Our target was the universal stress protein from Roseateles: MCEAILVPIDGSRSSDAGLACALRLAGAMKARLVLLNVIDVEPLFLQTAGDFQEHRQSLRDYGQELLAKAALEAQRQGVQVSFFMHETVESNAASIIVAQAVAQHCGLIVLGTHGRRNPSKLLLGGDAQLVLRDSAVPVLFVRSIPPHEASPRSTR

We started from this minibinder: SLSFKLGYPGEKYPYEIRLEGDEFIINFAGEKNIIPKENVDQAIDYAKMAKIIVKEYIEDVKDDEDYKEEYKELKDALKKLENLLKKLKKMQ

Backbone model:
Amino acid sequence: MCEAILVPIDGSRSSDAGLACALRLAGAMKARLVLLNVIDVEPLFLQTAGDFQEHRQSLRDYGQELLAKAALEAQRQGVQVSFFMHETVESNAASIIVAQAVAQHCGLIVLGTHGRRNPSKLLLGGDAQLVLRDSAVPVLFVRSIPPHEASPRSTR
Amino acid sequence: SLSFKLGYPGEKYPYEIRLEGDEFIINFAGEKNIIPKENVDQAIDYAKMAKIIVKEYIEDVKDDEDYKEEYKELKDALKKLENLLKKLKKMQ
Repeated sequence: MCEAILVPIDGSRSSDAGLACALRLAGAMKARLVLLNVIDVEPLFLQTAGDFQEHRQSLRDYGQELLAKAALEAQRQGVQVSFFMHETVESNAASIIVAQAVAQHCGLIVLGTHGRRNPSKLLLGGDAQLVLRDSAVPVLFVRSIPPHEASPRSTR
Repeated sequence: SLSFKLGYPGEKYPYEIRLEGDEFIINFAGEKNIIPKENVDQAIDYAKMAKIIVKEYIEDVKDDEDYKEEYKELKDALKKLENLLKKLKKMQ
């Protein structure tokens, strides 16, 4: 029934856990994977046009690396994959995520509970809460287990 | 024309970027994206991602005597991607 799974990625531990979960689901369901990186350039602390462009380019370079590496992993597992990059300066990543799921005919969004910039104190990051509110399709939230809770002495 | 292609016909995901008329045709991992020529920044993003992917393939095979022909093909593909990026950046 689900033919496509949307996975927003930002390099955080929870988005990495989300990606791993989505790869397993896509394999089991024979669904395609749709990767999305949202570049959120916040202008409040950027004082010059040069700082803005340098920060913007840094975020684009990082997103390119994340998407390429994730696409390679999907290919190695035999999962059909596409990837998209969207930029915003208005901190509207959730609306971009919801819209992309519609545009790509996704039947599921797999989302980490916390993003790259989210405080660890919150149960869900702000973007995750807005996706939960606004999504027209099921949303699977994935939480990464902090290393000290999972296995504090296991390094092998 | 502006074009890049890597992959086995029928056995491997093709990676393709080409300019056809007023549109970039981008086929990555079996998914086709069509980008208007005016949005060349997006085409540059995909070309840079293809470059990362090709570099990873090169690392996978570079010291393996059984894959010397693939290594040569990948090195040639990398040069083509670098030339494509130069041309795309002039279009910005």

All the structures and binding outcomes here were predicted by a model, not measured.

## Glu31 to Asp

Relative to the starting design, swapping the binder's Glu31 to Asp made the predicted interaction stronger. In this loop, glutamate had rested against the target's Ser82. Aspartate kept that contact, hydrogen-bonded to the serine, and also met the target's Phe84 and Arg32, forming a salt bridge with the arginine. Nearby, the backbone of binder Ala29 gained a hydrogen bond to target Gln80.

The charge hadn't changed, so the shorter side chain probably just placed it better. This variant became our reference, the design to beat.

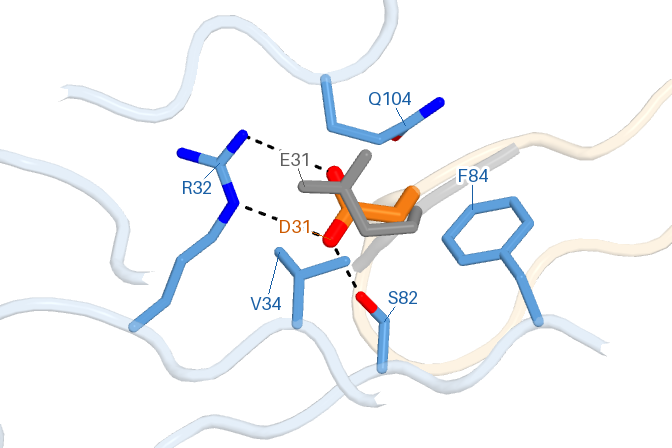
Here is Glu31 to Asp with the old binder laid onto the new pose, the old side chain gray, the new one orange, and target Arg32, Ser82 and Phe84 blue. Dashes in these pictures mark polar contacts in a single prediction; the text goes by what most predictions agree on, which may be fewer bonds.

## Tyr46 to Trp

In this binder, Tyr46 to Trp sharply reduced predicted binding. From the binder's helix, tyrosine had lain against the target's Phe83 and Phe84 and hydrogen-bonded to the backbone of its Met85. With tryptophan, the model couldn't place the binder reliably. Tryptophan is aromatic too, but it is bulkier and has no hydroxyl, so it may have suited neither the space nor the bond.

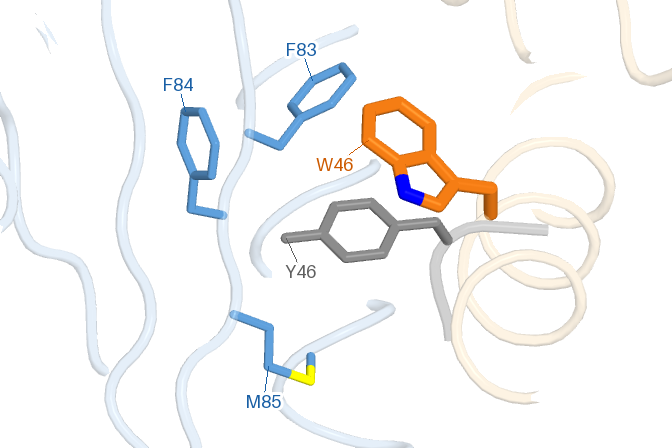
Tyr46 to Trp is shown beside target Phe83, Phe84 and Met85.

## Asp60 to Pro

Were the binder to take on Asp60 to Pro, the model said, it would lose some binding strength. Aspartate had formed a salt bridge with the target's Arg76, whereas proline found no lasting partner. Losing that charge pair was the likely cost, though proline, which lacks a backbone amide hydrogen, may also have disturbed the helix it sat in.

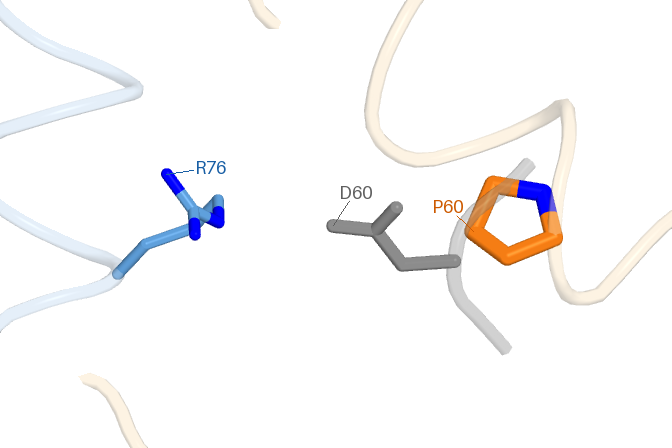
Asp60 to Pro appears with target Arg76.

## Glu11 to Gly

With the reference as the baseline, Glu11 to Gly greatly lowered computed affinity. This binder loop residue had made no consistent contact with the target, yet the variant had no dependable pose. Glycine might have made the loop too flexible, but the contacts didn't explain the result.

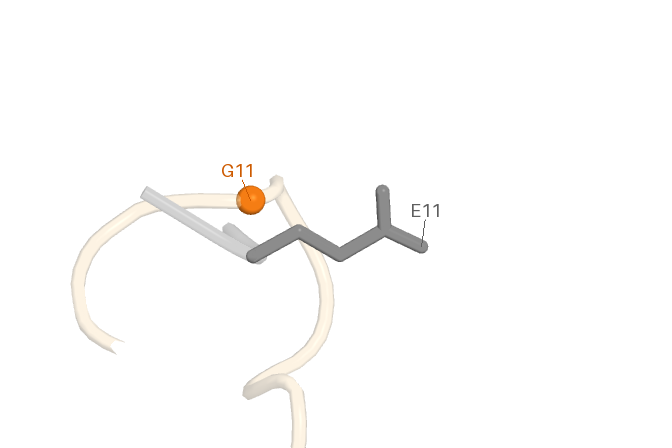
Glu11 to Gly is laid onto the reference pose, with no target residue close enough to draw.

## Tyr46 to Lys

On this prediction, Tyr46 to Lys made binding much weaker, and no convincing complex emerged. Lysine offered a flexible, charged chain where a flat ring had met the target's Phe83 and Phe84. Taken with the tryptophan result, that suggested the site favored tyrosine's particular combination: a ring of modest size, and a hydroxyl able to reach the target's backbone.

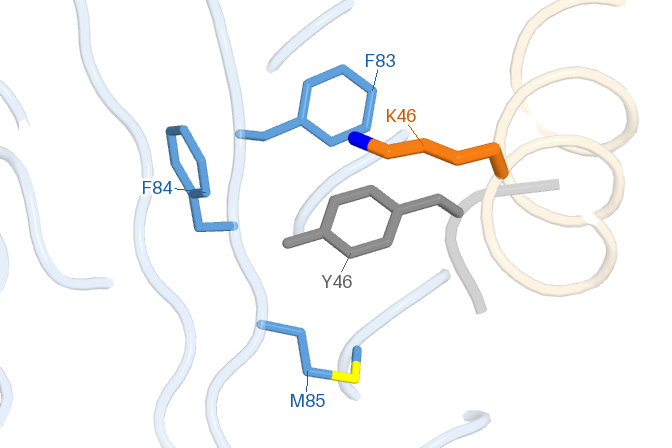
Here we see Tyr46 to Lys with target Phe83, Phe84 and Met85.

## Ile52 to Leu

Ile52 to Leu was predicted to give a far looser binder than the reference. Isoleucine, on the binder's helix, had fitted against Glu65 and Ala68 on the target's helix. With leucine, the placement became uncertain. These side chains are equal in size and similarly greasy, but they branch at different carbons, so shape was probably what mattered.

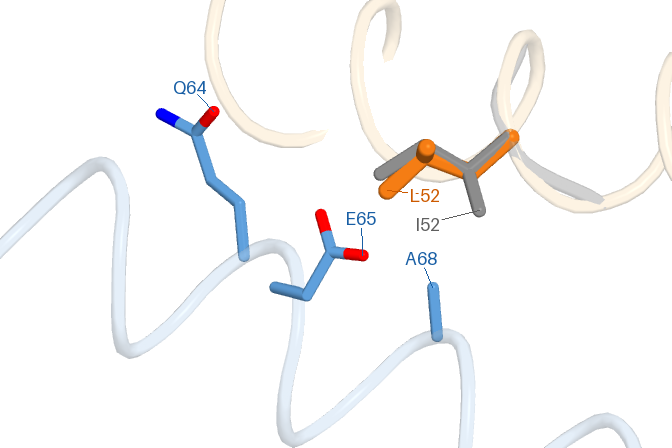
Ile52 to Leu is overlaid on the reference pose, near target Gln64, Glu65 and Ala68.

## Asp31 to Tyr

Relative to the reference, Asp31 to Tyr weakened the modelled interaction. There was no trustworthy pose to inspect, but a neutral ring couldn't replace aspartate's salt bridge to target Arg32, and it may have crowded the target's Ser82 and Phe84. Aspartate had now beaten both a longer acid and an aromatic, which pointed to a need for a compact negative charge.

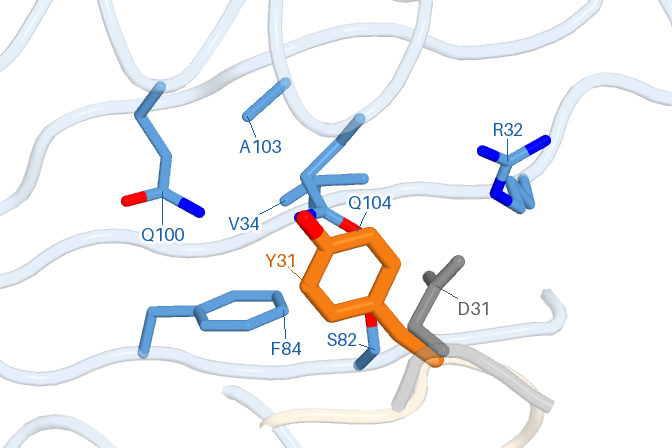
Asp31 to Tyr is laid onto the reference pose, by target Arg32, Ser82, Phe84 and Gln104.

## Phe28 to Glu

In this binder, Phe28 to Glu cut predicted binding severely. The phenylalanine had reached from a binder strand to the target's Phe83, and without it the model settled on no clear arrangement. Burying a charge beside a nonpolar ring means giving up water for little return, which plausibly added to the cost of losing the aromatic contact.

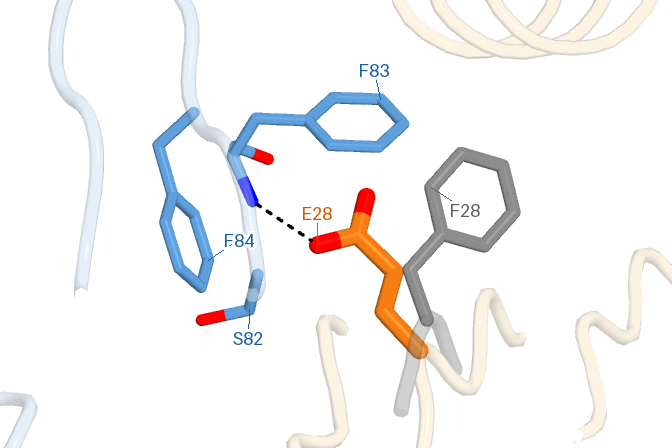
Phe28 to Glu is drawn with target Ser82, Phe83 and Phe84.

## Ile53 to Val

When the binder took on Ile53 to Val, the result was a predicted loss of binding strength. From the helix, isoleucine had touched the target's Ala68, Leu72 and Phe83, while valine reached only Leu72. The pose moved. Binder Met49 picked up target Ala68, but binder Ala29 lost its bond to target Gln80, and binder Asp31 lost its salt bridge and its contact with target Phe84. Removing a single carbon had apparently unsettled the loop contacts as well.

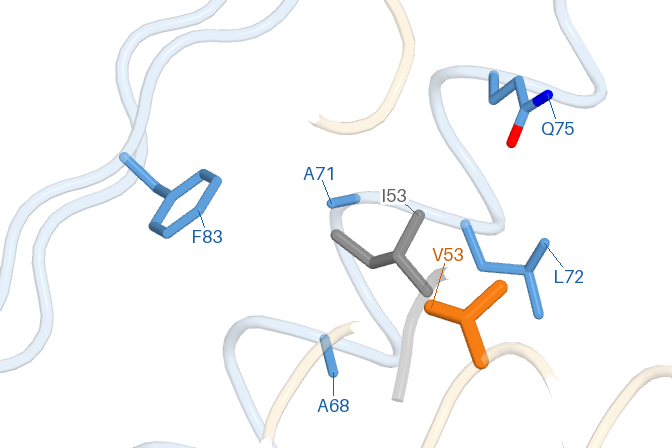
Ile53 to Val appears among target Ala68, Leu72 and Phe83.

## Ala29 to Leu

Against the reference, Ala29 to Leu kept expected affinity about at baseline. The loop's backbone hydrogen bond to target Gln80 gave way to packing against the target's Ala71, Gln75 and Val81. Binder Lys48 gained a salt bridge to target Asp61, and binder Met49 reached target Ala68.

However, the binder's Asp31 lost its salt bridge, and both it and neighboring Asn33 came off target Phe84. Gains and losses seemed to cancel, and the reference stayed.

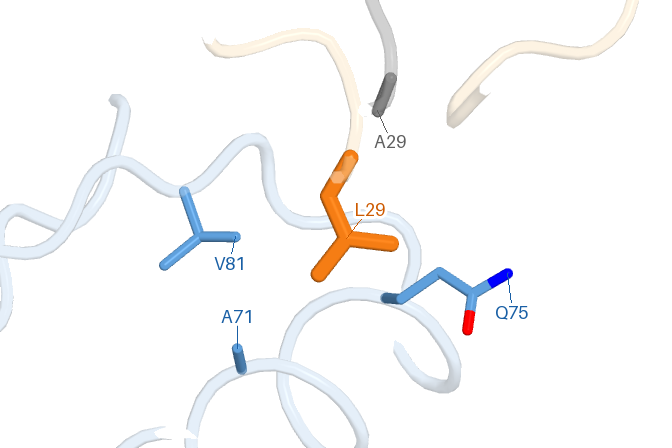
Ala29 to Leu is shown in the new pose, with the old binder overlaid, beside target Ala71, Gln75 and Val81.

## Glu56 to Met

On this prediction, Glu56 to Met made binding far weaker. This glutamate on the binder's helix had leaned on target Leu72 and formed a salt bridge with target Arg76. Methionine could in principle supply the packing but not the charge, which may be why the binder no longer docked with any certainty.

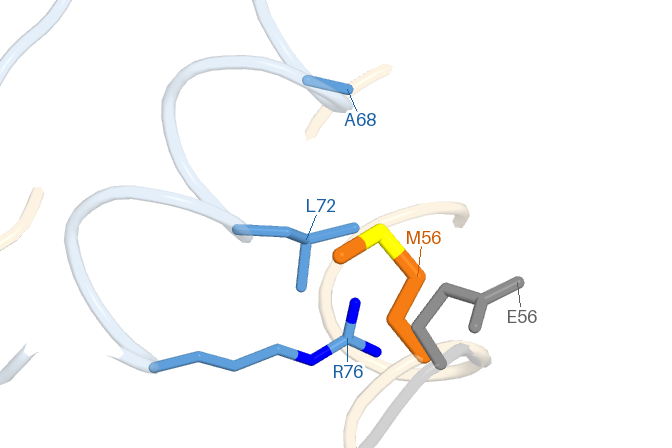
Glu56 to Met is superimposed on the reference pose, with target Ala68, Leu72 and Arg76.

## Ala29 to Gly

Ala29 to Gly was predicted to make a much tighter binder than the reference. Both residues made the same backbone hydrogen bond to target Gln80, so the contacts didn't account for the gain. Glycine allows backbone angles that are awkward for alanine, and perhaps the loop held that bond with less strain. Gly29 joined Asp31 in the new reference.

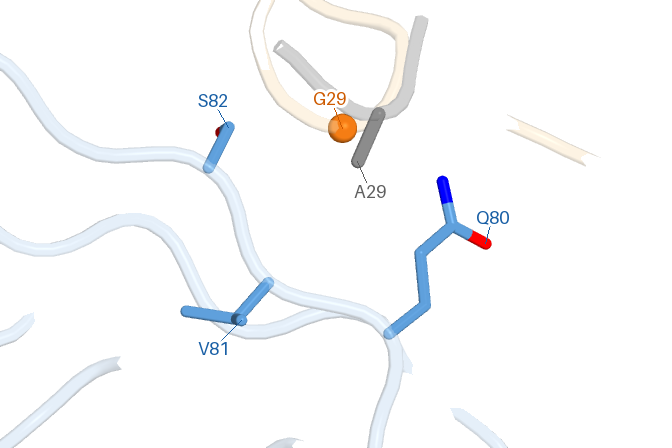
Here is Ala29 to Gly beside target Gln80, Val81 and Ser82.

## Ile53 to Glu

Relative to that reference, Ile53 to Glu made the computed interaction much weaker. Isoleucine had occupied a nonpolar patch formed by the target's Ala68, Leu72 and Phe83, and glutamate left the pose unresolved. Valine had presumably been too small for this patch, and glutamate too polar.

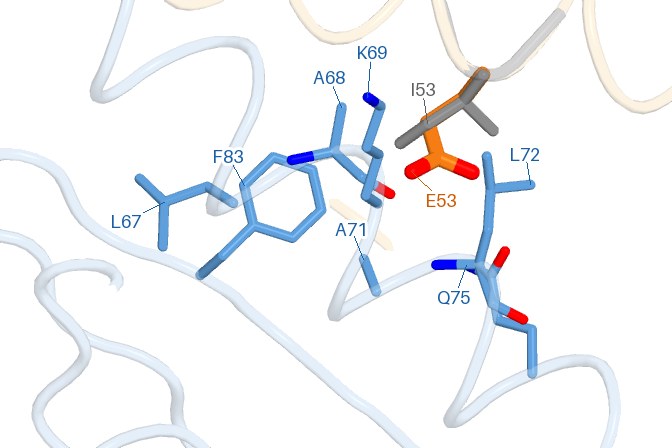
Ile53 to Glu is laid onto the reference pose, among target Ala68, Leu72 and Phe83.

## Asp60 to Glu

In this binder, Asp60 to Glu left predicted binding essentially unaltered. The salt bridge to target Arg76 survived, suggesting that charge mattered more than length here. The backbone of binder Asp41 gained a hydrogen bond to target Arg60, and binder Ile52 met target Gln64, without evident benefit. The reference kept its aspartate.

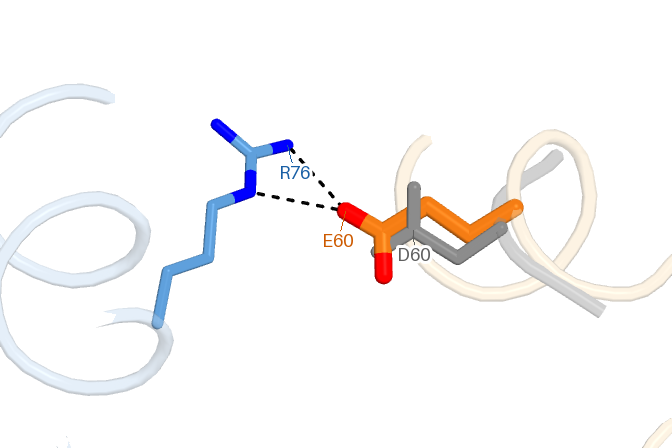
Asp60 to Glu is shown with target Arg76.

## Pro9 to Asp

Were the binder to take on Pro9 to Asp, the model indicated, binding would improve. Neither residue held a contact with the target from this loop. But next door, binder Tyr8 now lay against the target's Gln75 and Arg76, and binder Tyr15 reached target Phe83. Releasing proline's rigid backbone may have let those rings settle into place. This swap was carried into the reference.

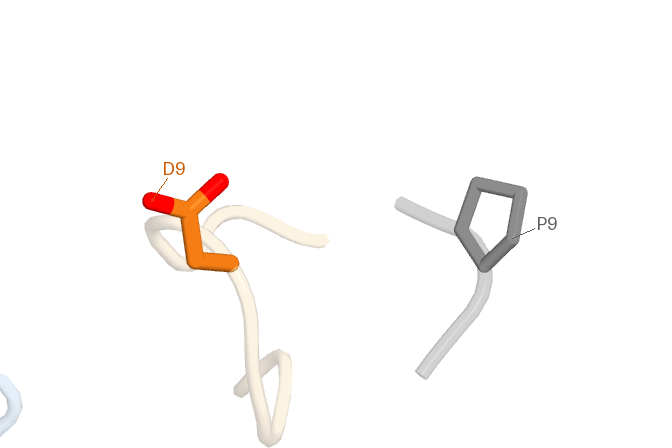
Pro9 to Asp appears with the old binder laid onto the new pose and no target residue near enough to draw.

## Lys32 to His

With the updated reference as the baseline, Lys32 to His lowered predicted affinity. On this binder strand, both residues only grazed the target's Phe84 and Gln104. Elsewhere, binder Tyr13 gained contact with target Gln75 as binder Tyr8 lost it, and binder Tyr46 came away from target Phe83. The cost was therefore probably indirect.

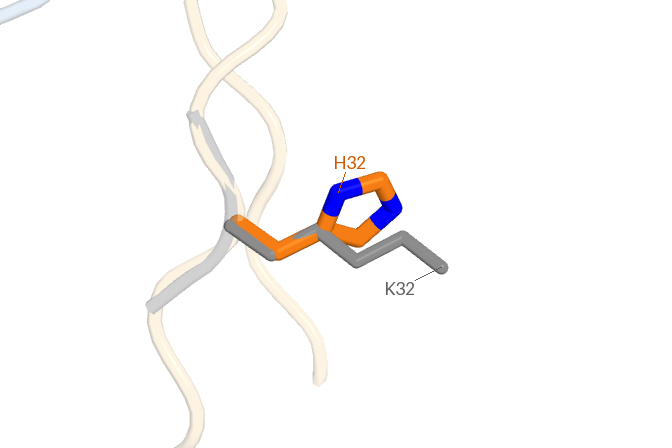
Lys32 to His is shown with no target residue in drawing range.

## Gly29 to Met

On this prediction, Gly29 to Met made binding much weaker. Methionine traded the backbone bond to target Gln80 for contact with target Ala71 and Gln75, and the binder shifted. Its Met49 gained target Ala68, and its Tyr13 moved from target Gln80 to Gln75. Meanwhile, its Tyr8 and Tyr15 lost target Gln75 and Phe83, respectively.

Leucine had made a similar trade and broken even, but only against alanine. Extra packing here seemed a poor substitute for glycine.

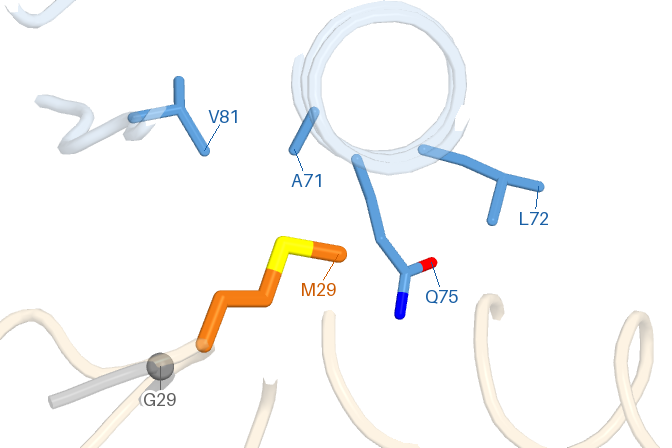
Gly29 to Met is shown in the new pose, with the old binder overlaid, near target Ala71, Leu72, Gln75 and Val81.

## The resulting design

The best design carried Glu31 to Asp, Ala29 to Gly and Pro9 to Asp. It was predicted to bind far better than the start, with a confidently modelled interface.

Its sequence was: SLSFKLGYDGEKYPYEIRLEGDEFIINFGGDKNIIPKENVDQAIDYAKMAKIIVKEYIEDVKDDEDYKEEYKELKDALKKLENLLKKLKKMQ

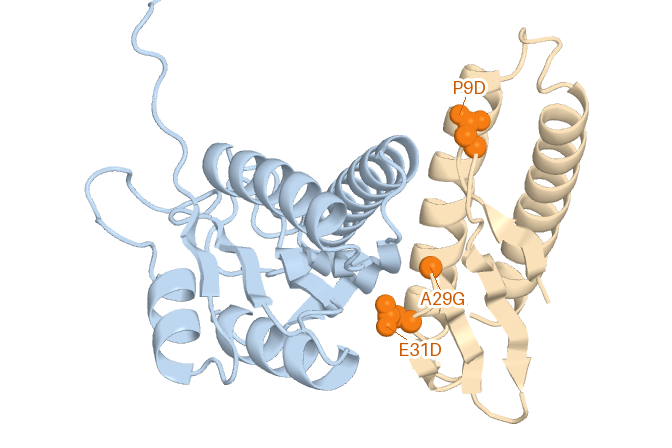
The whole complex is shown with the target pale blue, the binder pale orange, and side chains that differ from the start as orange spheres.

So what did this target want from a binder? Along the target's helix and the strand bearing Phe83, the predictions favored closely fitted, largely nonpolar side chains: the binder's Phe28, Tyr46, Ile52 and Ile53. Around them, they favored acids facing target arginines, with a short one at binder position 31 and either length at 60. Binder Glu56 was also worth keeping, though in the final model it touched only target Leu72. The binder's Asp45, Met49, Tyr8 and Tyr15 also made contacts, but were never swapped.

In the binder's loops, the predictions preferred glycine at 29, aspartate over proline at 9, and glutamate over glycine at 11, so flexibility was no general cure. They argued against bulk at 29 or 31, histidine at 32, proline at 60, and charges in the nonpolar center. In that center, even swaps that looked conservative cost predicted affinity.